Student: The target is the PTS system sorbose subfamily IIB component from Clostridia.

Target sequence: MPITLVRVDDRVIHGQIVTRWAREKKCDEIIAVDDKIASDKVLSMVMKNAAPPGIKSSIYTIKDAIPKIIEARDSQKNYFIIVKTPITLLKLIEGGCDFIKEVIYGPSSARPNTVNVAPNASLTYEEIEACEQLHNWGVDITFQLVPDSKMYRWSDIREEFVKK

Starting minibinder: SFNPDFDPYEVMHVAEFLYKKFIIEGTGTPEEYELARDVVEFVSENRDYLKEWFKDDKESYDELMSDYEELKKEVNR

Structure prediction before any mutation:
Amino acid sequence: MPITLVRVDDRVIHGQIVTRWAREKKCDEIIAVDDKIASDKVLSMVMKNAAPPGIKSSIYTIKDAIPKIIEARDSQKNYFIIVKTPITLLKLIEGGCDFIKEVIYGPSSARPNTVNVAPNASLTYEEIEACEQLHNWGVDITFQLVPDSKMYRWSDIREEFVKK
Amino acid sequence: SFNPDFDPYEVMHVAEFLYKKFIIEGTGTPEEYELARDVVEFVSENRDYLKEWFKDDKESYDELMSDYEELKKEVNR
Repeated sequence: MPITLVRVDDRVIHGQIVTRWAREKKCDEIIAVDDKIASDKVLSMVMKNAAPPGIKSSIYTIKDAIPKIIEARDSQKNYFIIVKTPITLLKLIEGGCDFIKEVIYGPSSARPNTVNVAPNASLTYEEIEACEQLHNWGVDITFQLVPDSKMYRWSDIREEFVKK
Repeated sequence: SFNPDFDPYEVMHVAEFLYKKFIIEGTGTPEEYELARDVVEFVSENRDYLKEWFKDDKESYDELMSDYEELKKEVNR
């Protein structure tokens, strides 16, 4: 499968973390997706330069990312897809990237209006609802910091956080 | 130019990029120097907000503040 990692990370491209994951999963290129970052000249320049040597990084809006991710699916190269929130994944899947079936959820900082759902993972209600919708679509969500760390599956923990 | 709508993680990434350009590589451009001045001003004026934002992510806070302190020296020399 050419898309070897789909990851949620509120830092997006974090060089040391990319290096750690690239030891476990082949990666030639990163497709990062975020409307705000892609639309800002400074942030997009910064993100394009954030990947470690030997890995090309690109940053797209959701609209522009969809055809790029579909091309990546059929590519001879290996790709990481990185998004800042699970809400972006919902929109990518709705837009045609419905072959995404497995997601690694990286660390997410506590912020106003967040709930701690797993170690180092604090989500807003909107993010929790996004995880639940992804789950209902058959997407396997695993909270995991780095490749060898303990895994927490959304399917195992979700009932405590989903409202009636 | 510097966007006031950047969240603190985005500010941290800009600061890290500028630290690399000016402190590590020595390849910063005049436009990037102006951006560094903007970042230094923003961090200096918003320390309490940034500390609260990163209260459960001390590593990121320390990284931002370390890069900020080095950039501050660069822009104030």

Tutor: Every structure and binding outcome here comes from prediction, and none from measurement.

Student: What happens with Asp7 to Asn in the binder?

Tutor: Asp7 sits in a loop and forms a salt bridge with the target's Lys84. The variant is less likely to bind, by the model. Asn7 only grazes the target's Lys36 and Lys84, and the binder's Asn3 loses its hydrogen bond to the target's Asp40. Removing a negative charge beside two lysines is a plausible cause.

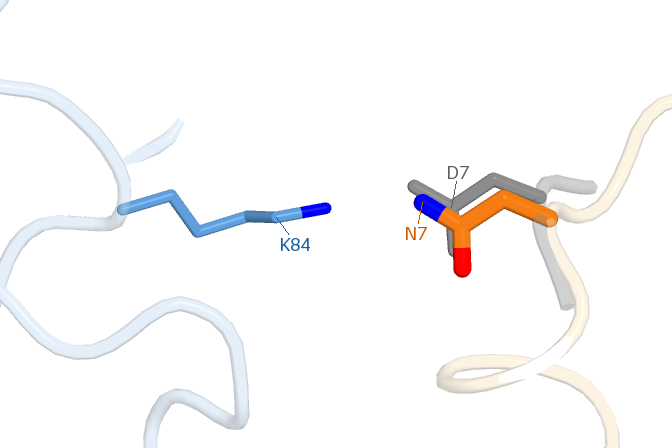
Binder Asp7 to Asn near target Lys84, with the old side chain gray, the new one orange and target residues blue. Throughout, dashed lines are the polar contacts of just the one model drawn; the discussion ignores those that don't recur across predictions.

Student: And Asp7 to Lys?

Tutor: This reverses the charge facing the target's Lys84, and is computed to be unfavorable. Lys7 just brushes the target's Lys36, and the binder's Asn3 again loses its hydrogen bond. A positive side chain probably suits these lysines poorly. The starting design remains our template, the best design so far.

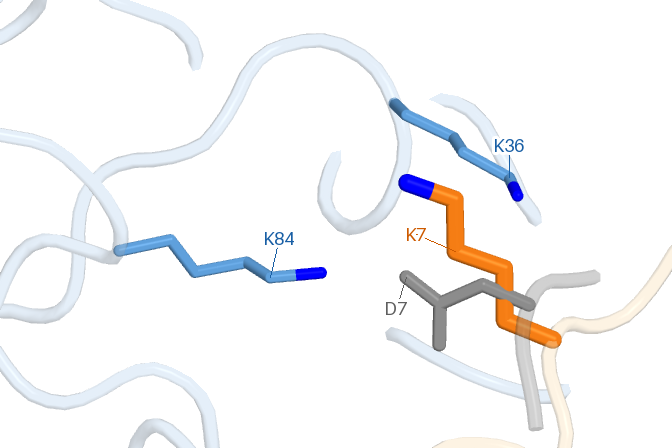
Binder Asp7 to Lys, with target Lys36 and Lys84.

Student: What about Asp56 to Leu?

Tutor: The binder's Asp56, in another loop, hardly reaches the target's Ala110. By the model, the variant is more likely to bind, and it becomes the template. Leu56 packs against Ala110, whose methyl group presumably suits a nonpolar neighbor better than a carboxylate.

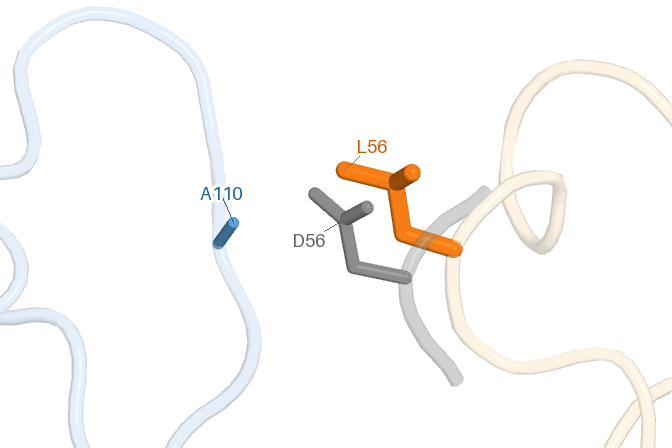
Binder Asp56 to Leu beside target Ala110.

Student: How does Phe6 to Leu fare?

Tutor: From its loop, the binder's Phe6 lies against the target's Asp40, Val42 and Leu43. The replacement is computed to be unfavorable, so Phe6 stays. Leu6 keeps only the contact with Leu43, suggesting that it is too small to cover the patch the ring spans.

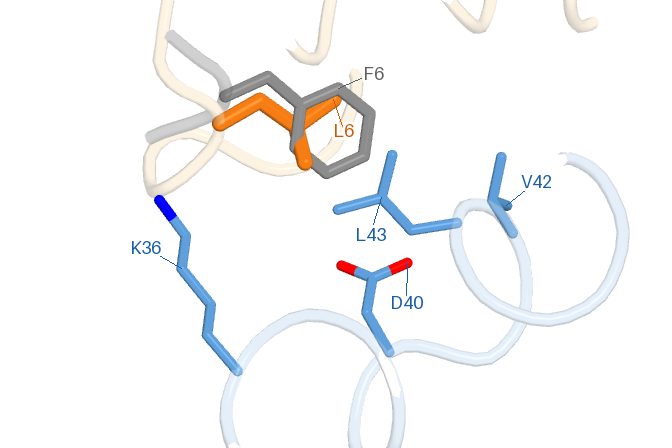
Binder Phe6 to Leu, with target Lys36, Asp40, Val42 and Leu43.

Student: What does Asp57 to Trp do?

Tutor: The binder's loop residue Asp57 makes only glancing contact with the target's Ser109. This variant is far less likely to bind, by the model, and is dropped. It has no reliable placement on the target, so there are no new contacts to interpret. The large indole may not fit there, but that is a guess.

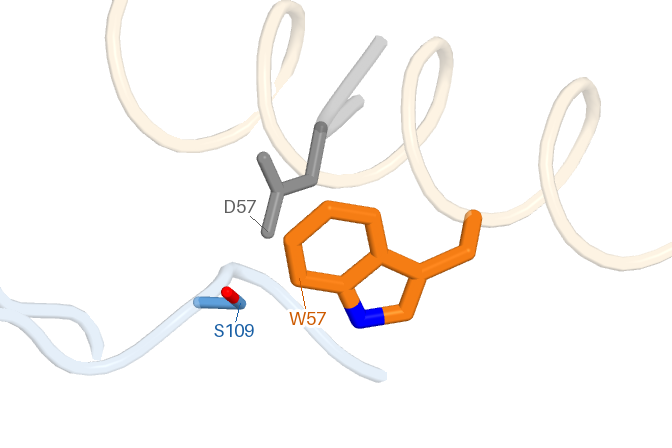
Binder Asp57 to Trp near target Ser109, with the variant overlaid on the template's pose.

Student: Suppose Met12 to Ile, His13 to Arg and Phe17 to Leu come together?

Tutor: All are in the binder's first helix. Met12 rests on the target's Arg11, His13 hydrogen-bonds to that arginine's backbone and touches Met47, and Phe17 covers the target's Met45, Val46 and Asn49. The combination is computed to be strongly unfavorable, and the template stands. The prediction finds no trustworthy arrangement of the complex. Placing an arginine near the target's Arg11 or shrinking the ring could each hurt, but no single replacement can be blamed.

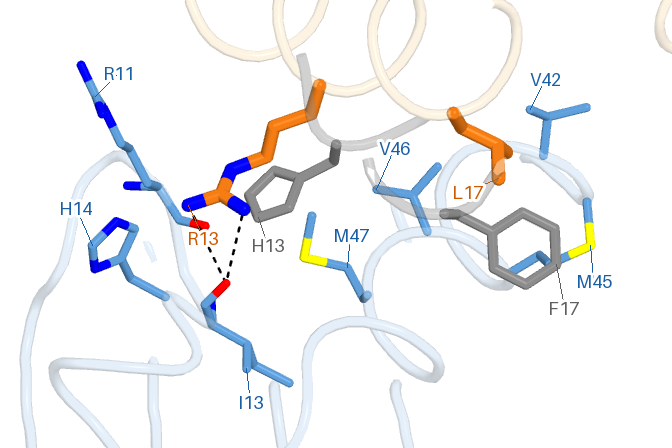
Binder His13 to Arg and Phe17 to Leu, with target residues including Arg11, Met45, Val46 and Met47.

Student: What about Glu10 to Phe?

Tutor: Glu10, on the binder's first helix, forms salt bridges with the target's Lys36 and Lys84 and packs against Lys36 and Leu43. By the model, the variant is much less likely to bind, so Glu10 stays. With no dependable pose, contacts cannot explain the result. A rigid, bulky ring may be hard to accommodate where a flexible polar chain sat.

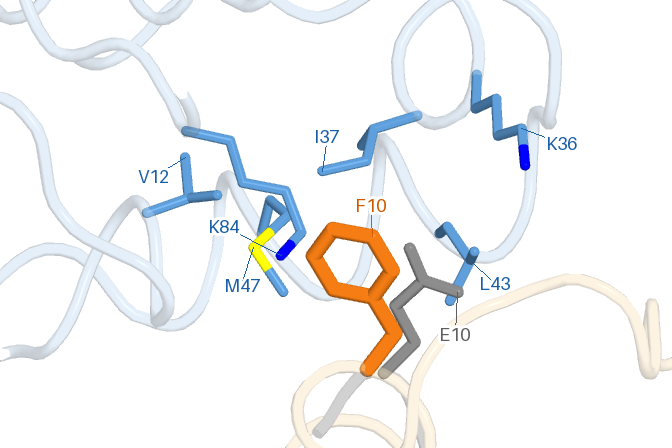
Binder Glu10 to Phe, with target residues including Lys36, Ile37, Leu43 and Lys84.

Student: And Phe6 to Tyr?

Tutor: This adds a hydroxyl to the binder ring lying on the target's Asp40, Val42 and Leu43. It is computed to be favorable and joins Leu56 in the template. Tyr6 still packs against Asp40 and Leu43, though no longer Val42, and gains a hydrogen bond to Asp40. The likely benefit is keeping an aromatic surface while giving that carboxylate a donor.

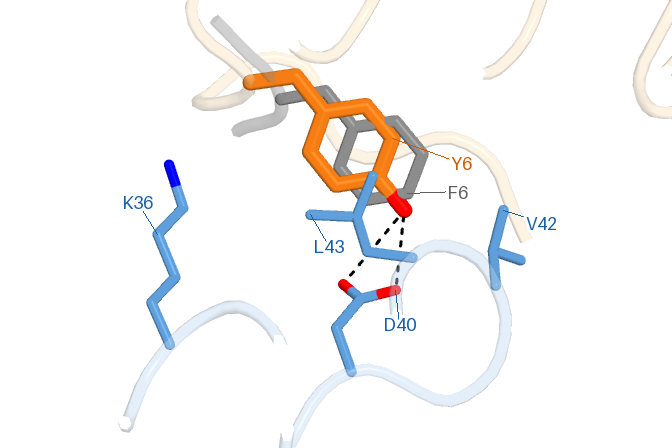
Binder Phe6 to Tyr, with target Lys36, Asp40, Val42 and Leu43.

Student: How about Asp7 to Glu, His13 to Gln and Val14 to Ile at once?

Tutor: On the target, these binder residues meet Lys84, the Arg11 backbone and Met47, and Val42, respectively. The variant is more likely to bind, by the model, and all three replacements are carried forward.

Glu7 keeps the charge but only skims the target's Lys36 and Lys84, so the salt bridge is evidently not indispensable. Gln13 retains the backbone hydrogen bond without the Met47 contact, and Ile14 reaches both Val42 and Leu43. The binder's Tyr9 also gains a hydrogen bond to the target's Arg11, and its Lys20 gains one to the backbone of the target's Asn49. Fuller nonpolar packing may help, but the credit cannot be divided.

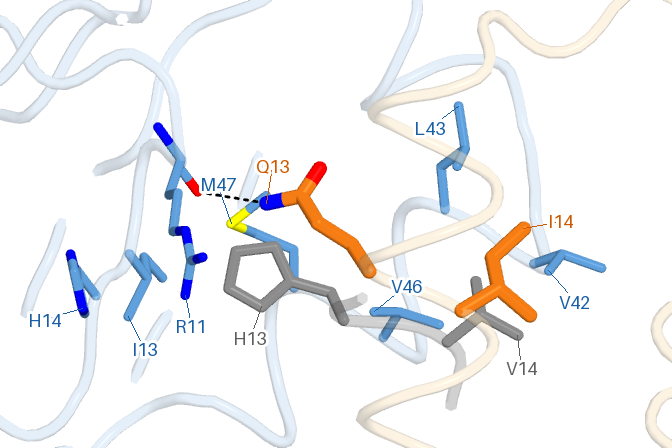
Binder His13 to Gln and Val14 to Ile, with target residues including Arg11, Val42, Leu43 and Met47.

Student: What if Gln13 goes to Leu?

Tutor: The binder's Gln13 hydrogen-bonds to the backbone of the target's Arg11. The variant is about as likely to bind, by the model, and the template keeps Gln13. Leu13 packs against Arg11 instead, so nonpolar contact may offset the missing bond.

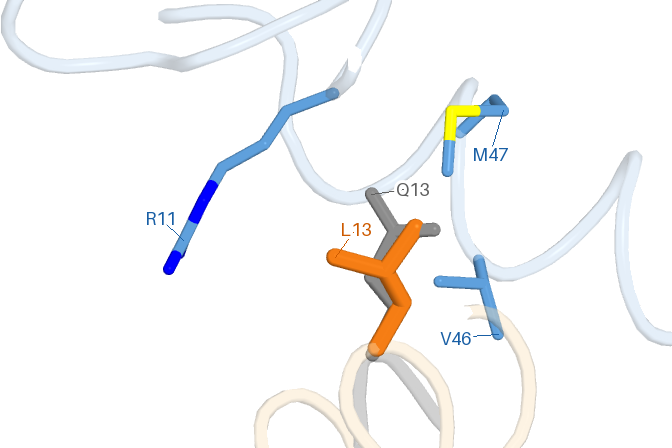
Binder Gln13 to Leu, with target Arg11, Val46 and Met47.

Student: And Glu63 to Gln?

Tutor: Glu63, on the binder's third helix, forms a salt bridge with the target's Arg11. The replacement is computed to be roughly neutral and is not kept. Gln63 scarcely contacts Arg11, so that bridge seems to add little, perhaps because the arginine has other partners.

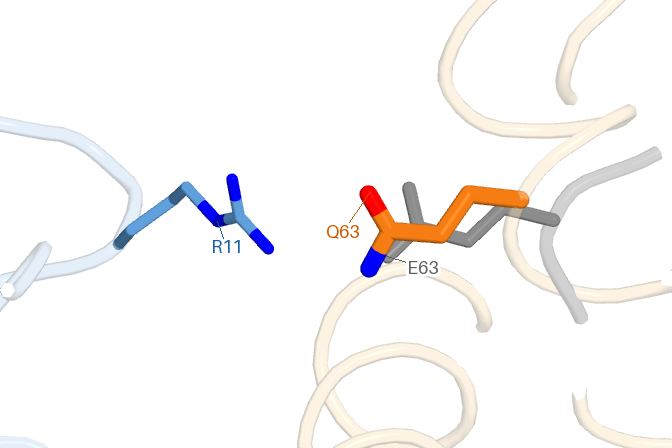
Binder Glu63 to Gln beside target Arg11.

Student: What comes of Gln13 to Met, Glu16 to Asp and Phe17 to Val?

Tutor: Along the binder's first helix, Gln13 bonds to the backbone of the target's Arg11, Glu16 forms a salt bridge with that arginine, and Phe17 lies on the target's Met45, Val46 and Asn49. Together the replacements are computed to be unfavorable, leaving the template unchanged.

The binder shifts position. Met13 only grazes the target's Ile13, Val46 and Ala50, and Asp16 has no lasting contact, although Val17 touches the same residues as the ring did. The binder's Tyr9 also loses its hydrogen bond to Arg11. A looser hold on that arginine could be responsible, as could the smaller side chain at 17.

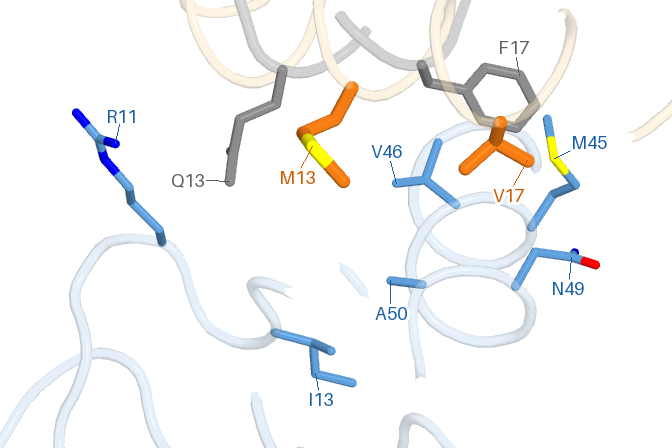
Binder Phe17 to Val and Gln13 to Met, with target Arg11, Ile13, Met45, Val46, Asn49 and Ala50.

Student: What about Glu10 to Tyr, Phe17 to Tyr and Leu35 to Asn?

Tutor: The binder's Glu10 now pairs with the target's Lys36 and touches Leu43. Phe17 covers its usual patch, and Leu35, on the second helix, rests on the target's Val42. By the model, this variant is far less likely to bind, and it is set aside.

Tyr10 packs against the target's Ile37, Leu43 and Lys84 with no salt bridge, Tyr17 keeps the old ring's partners, and Asn35 barely reaches Val42 and Met45. The binder's Lys20, Leu56 and Asp57 lose contacts too. A ring at 10 is suspect, given the phenylalanine result, but a polar residue facing Val42 may also contribute.

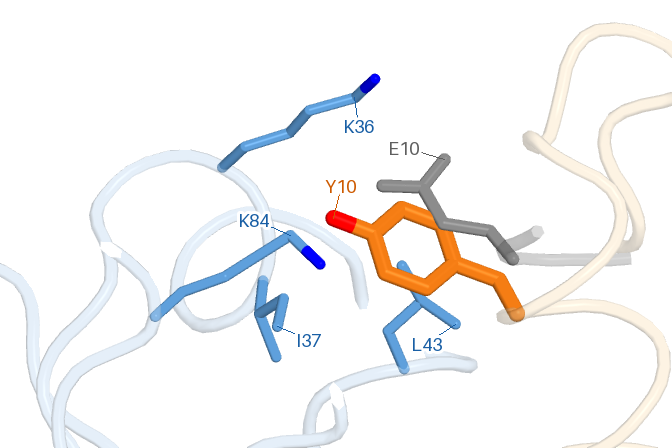
Binder Glu10 to Tyr, with target Lys36, Ile37, Leu43 and Lys84.

Student: And Glu10 to Gln?

Tutor: This keeps the shape but removes the charge that pairs with the target's Lys36. The replacement is computed to be favorable and enters the template. Gln10 packs only against the target's Leu43. Meanwhile the binder's Glu7 forms a salt bridge with Lys84, Tyr6 reaches Val42, and Gln13 adds a hydrogen bond to the backbone of the target's Ile13. The binder's Tyr9, Lys20 and Leu56 each lose a contact.

In the starting design, Glu10 sits close to the target's Asp34, so neutralizing it may relieve repulsion. The result also suggests that phenylalanine's problem here is its bulk or nonpolar character, rather than the missing charge.

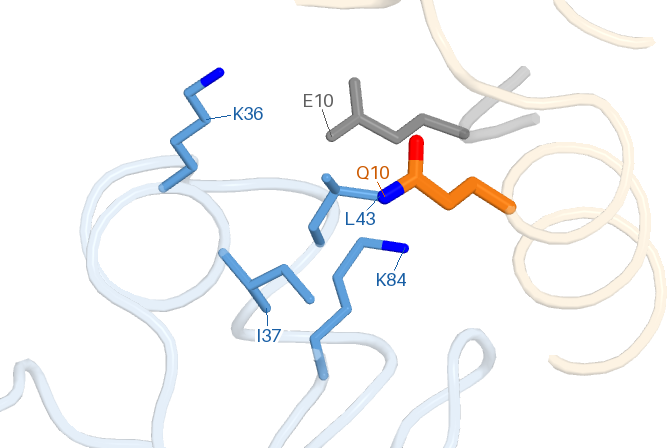
Binder Glu10 to Gln, with target Lys36, Ile37, Leu43 and Lys84.

Student: How does Tyr9 to Phe turn out?

Tutor: Tyr9, on the binder's first helix, both packs against and hydrogen-bonds to the target's Arg11. The replacement is computed to make little difference, so Tyr9 stays. Phe9 keeps the packing but not the bond, and the binder's Ser60 also loses its hydrogen bond to Arg11. The hydroxyl appears dispensable.

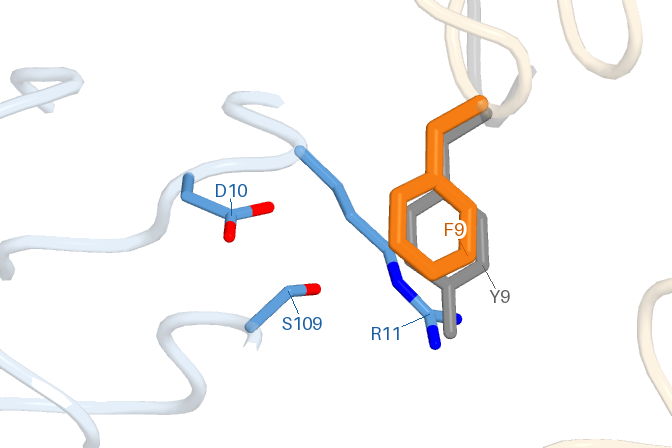
Binder Tyr9 to Phe, with target Asp10, Arg11 and Ser109.

Student: Which design is best overall?

Tutor: The template carrying Tyr6, Glu7, Gln10, Gln13, Ile14 and Leu56. By the model, it is far more likely to bind than the starting design, and its interface is predicted with confidence.

Final sequence: SFNPDYEPYQVMQIAEFLYKKFIIEGTGTPEEYELARDVVEFVSENRDYLKEWFKLDKESYDELMSDYEELKKEVNR

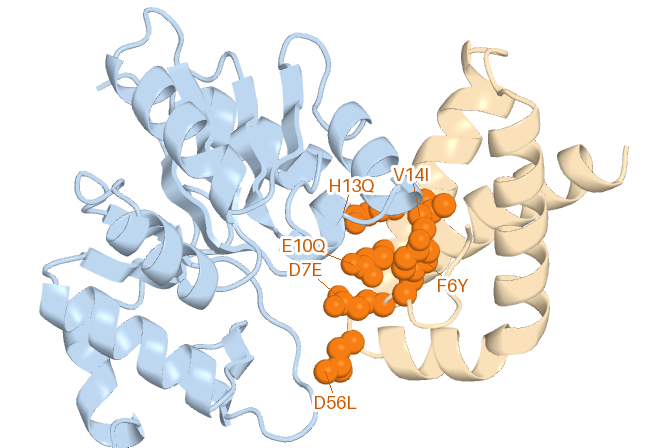
The whole final complex, with the target pale blue, the binder pale orange and side chains that differ from the start as orange spheres.

Student: So what does this target want from a binder?

Tutor: The predictions favor covering the target's helical patch of Val42, Leu43, Met45 and Val46. The binder does so with Tyr6, which also hydrogen-bonds to the target's Asp40, and with nonpolar Ile14, Phe17 and Leu35, although those three positions never vary alone. Near the target's lysines, the predictions favor an acidic residue at 7 and neutral glutamine at 10.

The target's Arg11 is held by the binder's Tyr9, Gln13, Asp57 and Ser60, with some latitude: phenylalanine at 9 or leucine at 13 does about as well. Leucine is favored over aspartate at 56, though its contacts do not persist in the final model.

The predictions argue against leucine at 6, asparagine or lysine at 7, an aromatic ring at 10 and tryptophan at 57. Shrinking Phe17 also calls for caution, since both combinations that include it are computed to be unfavorable.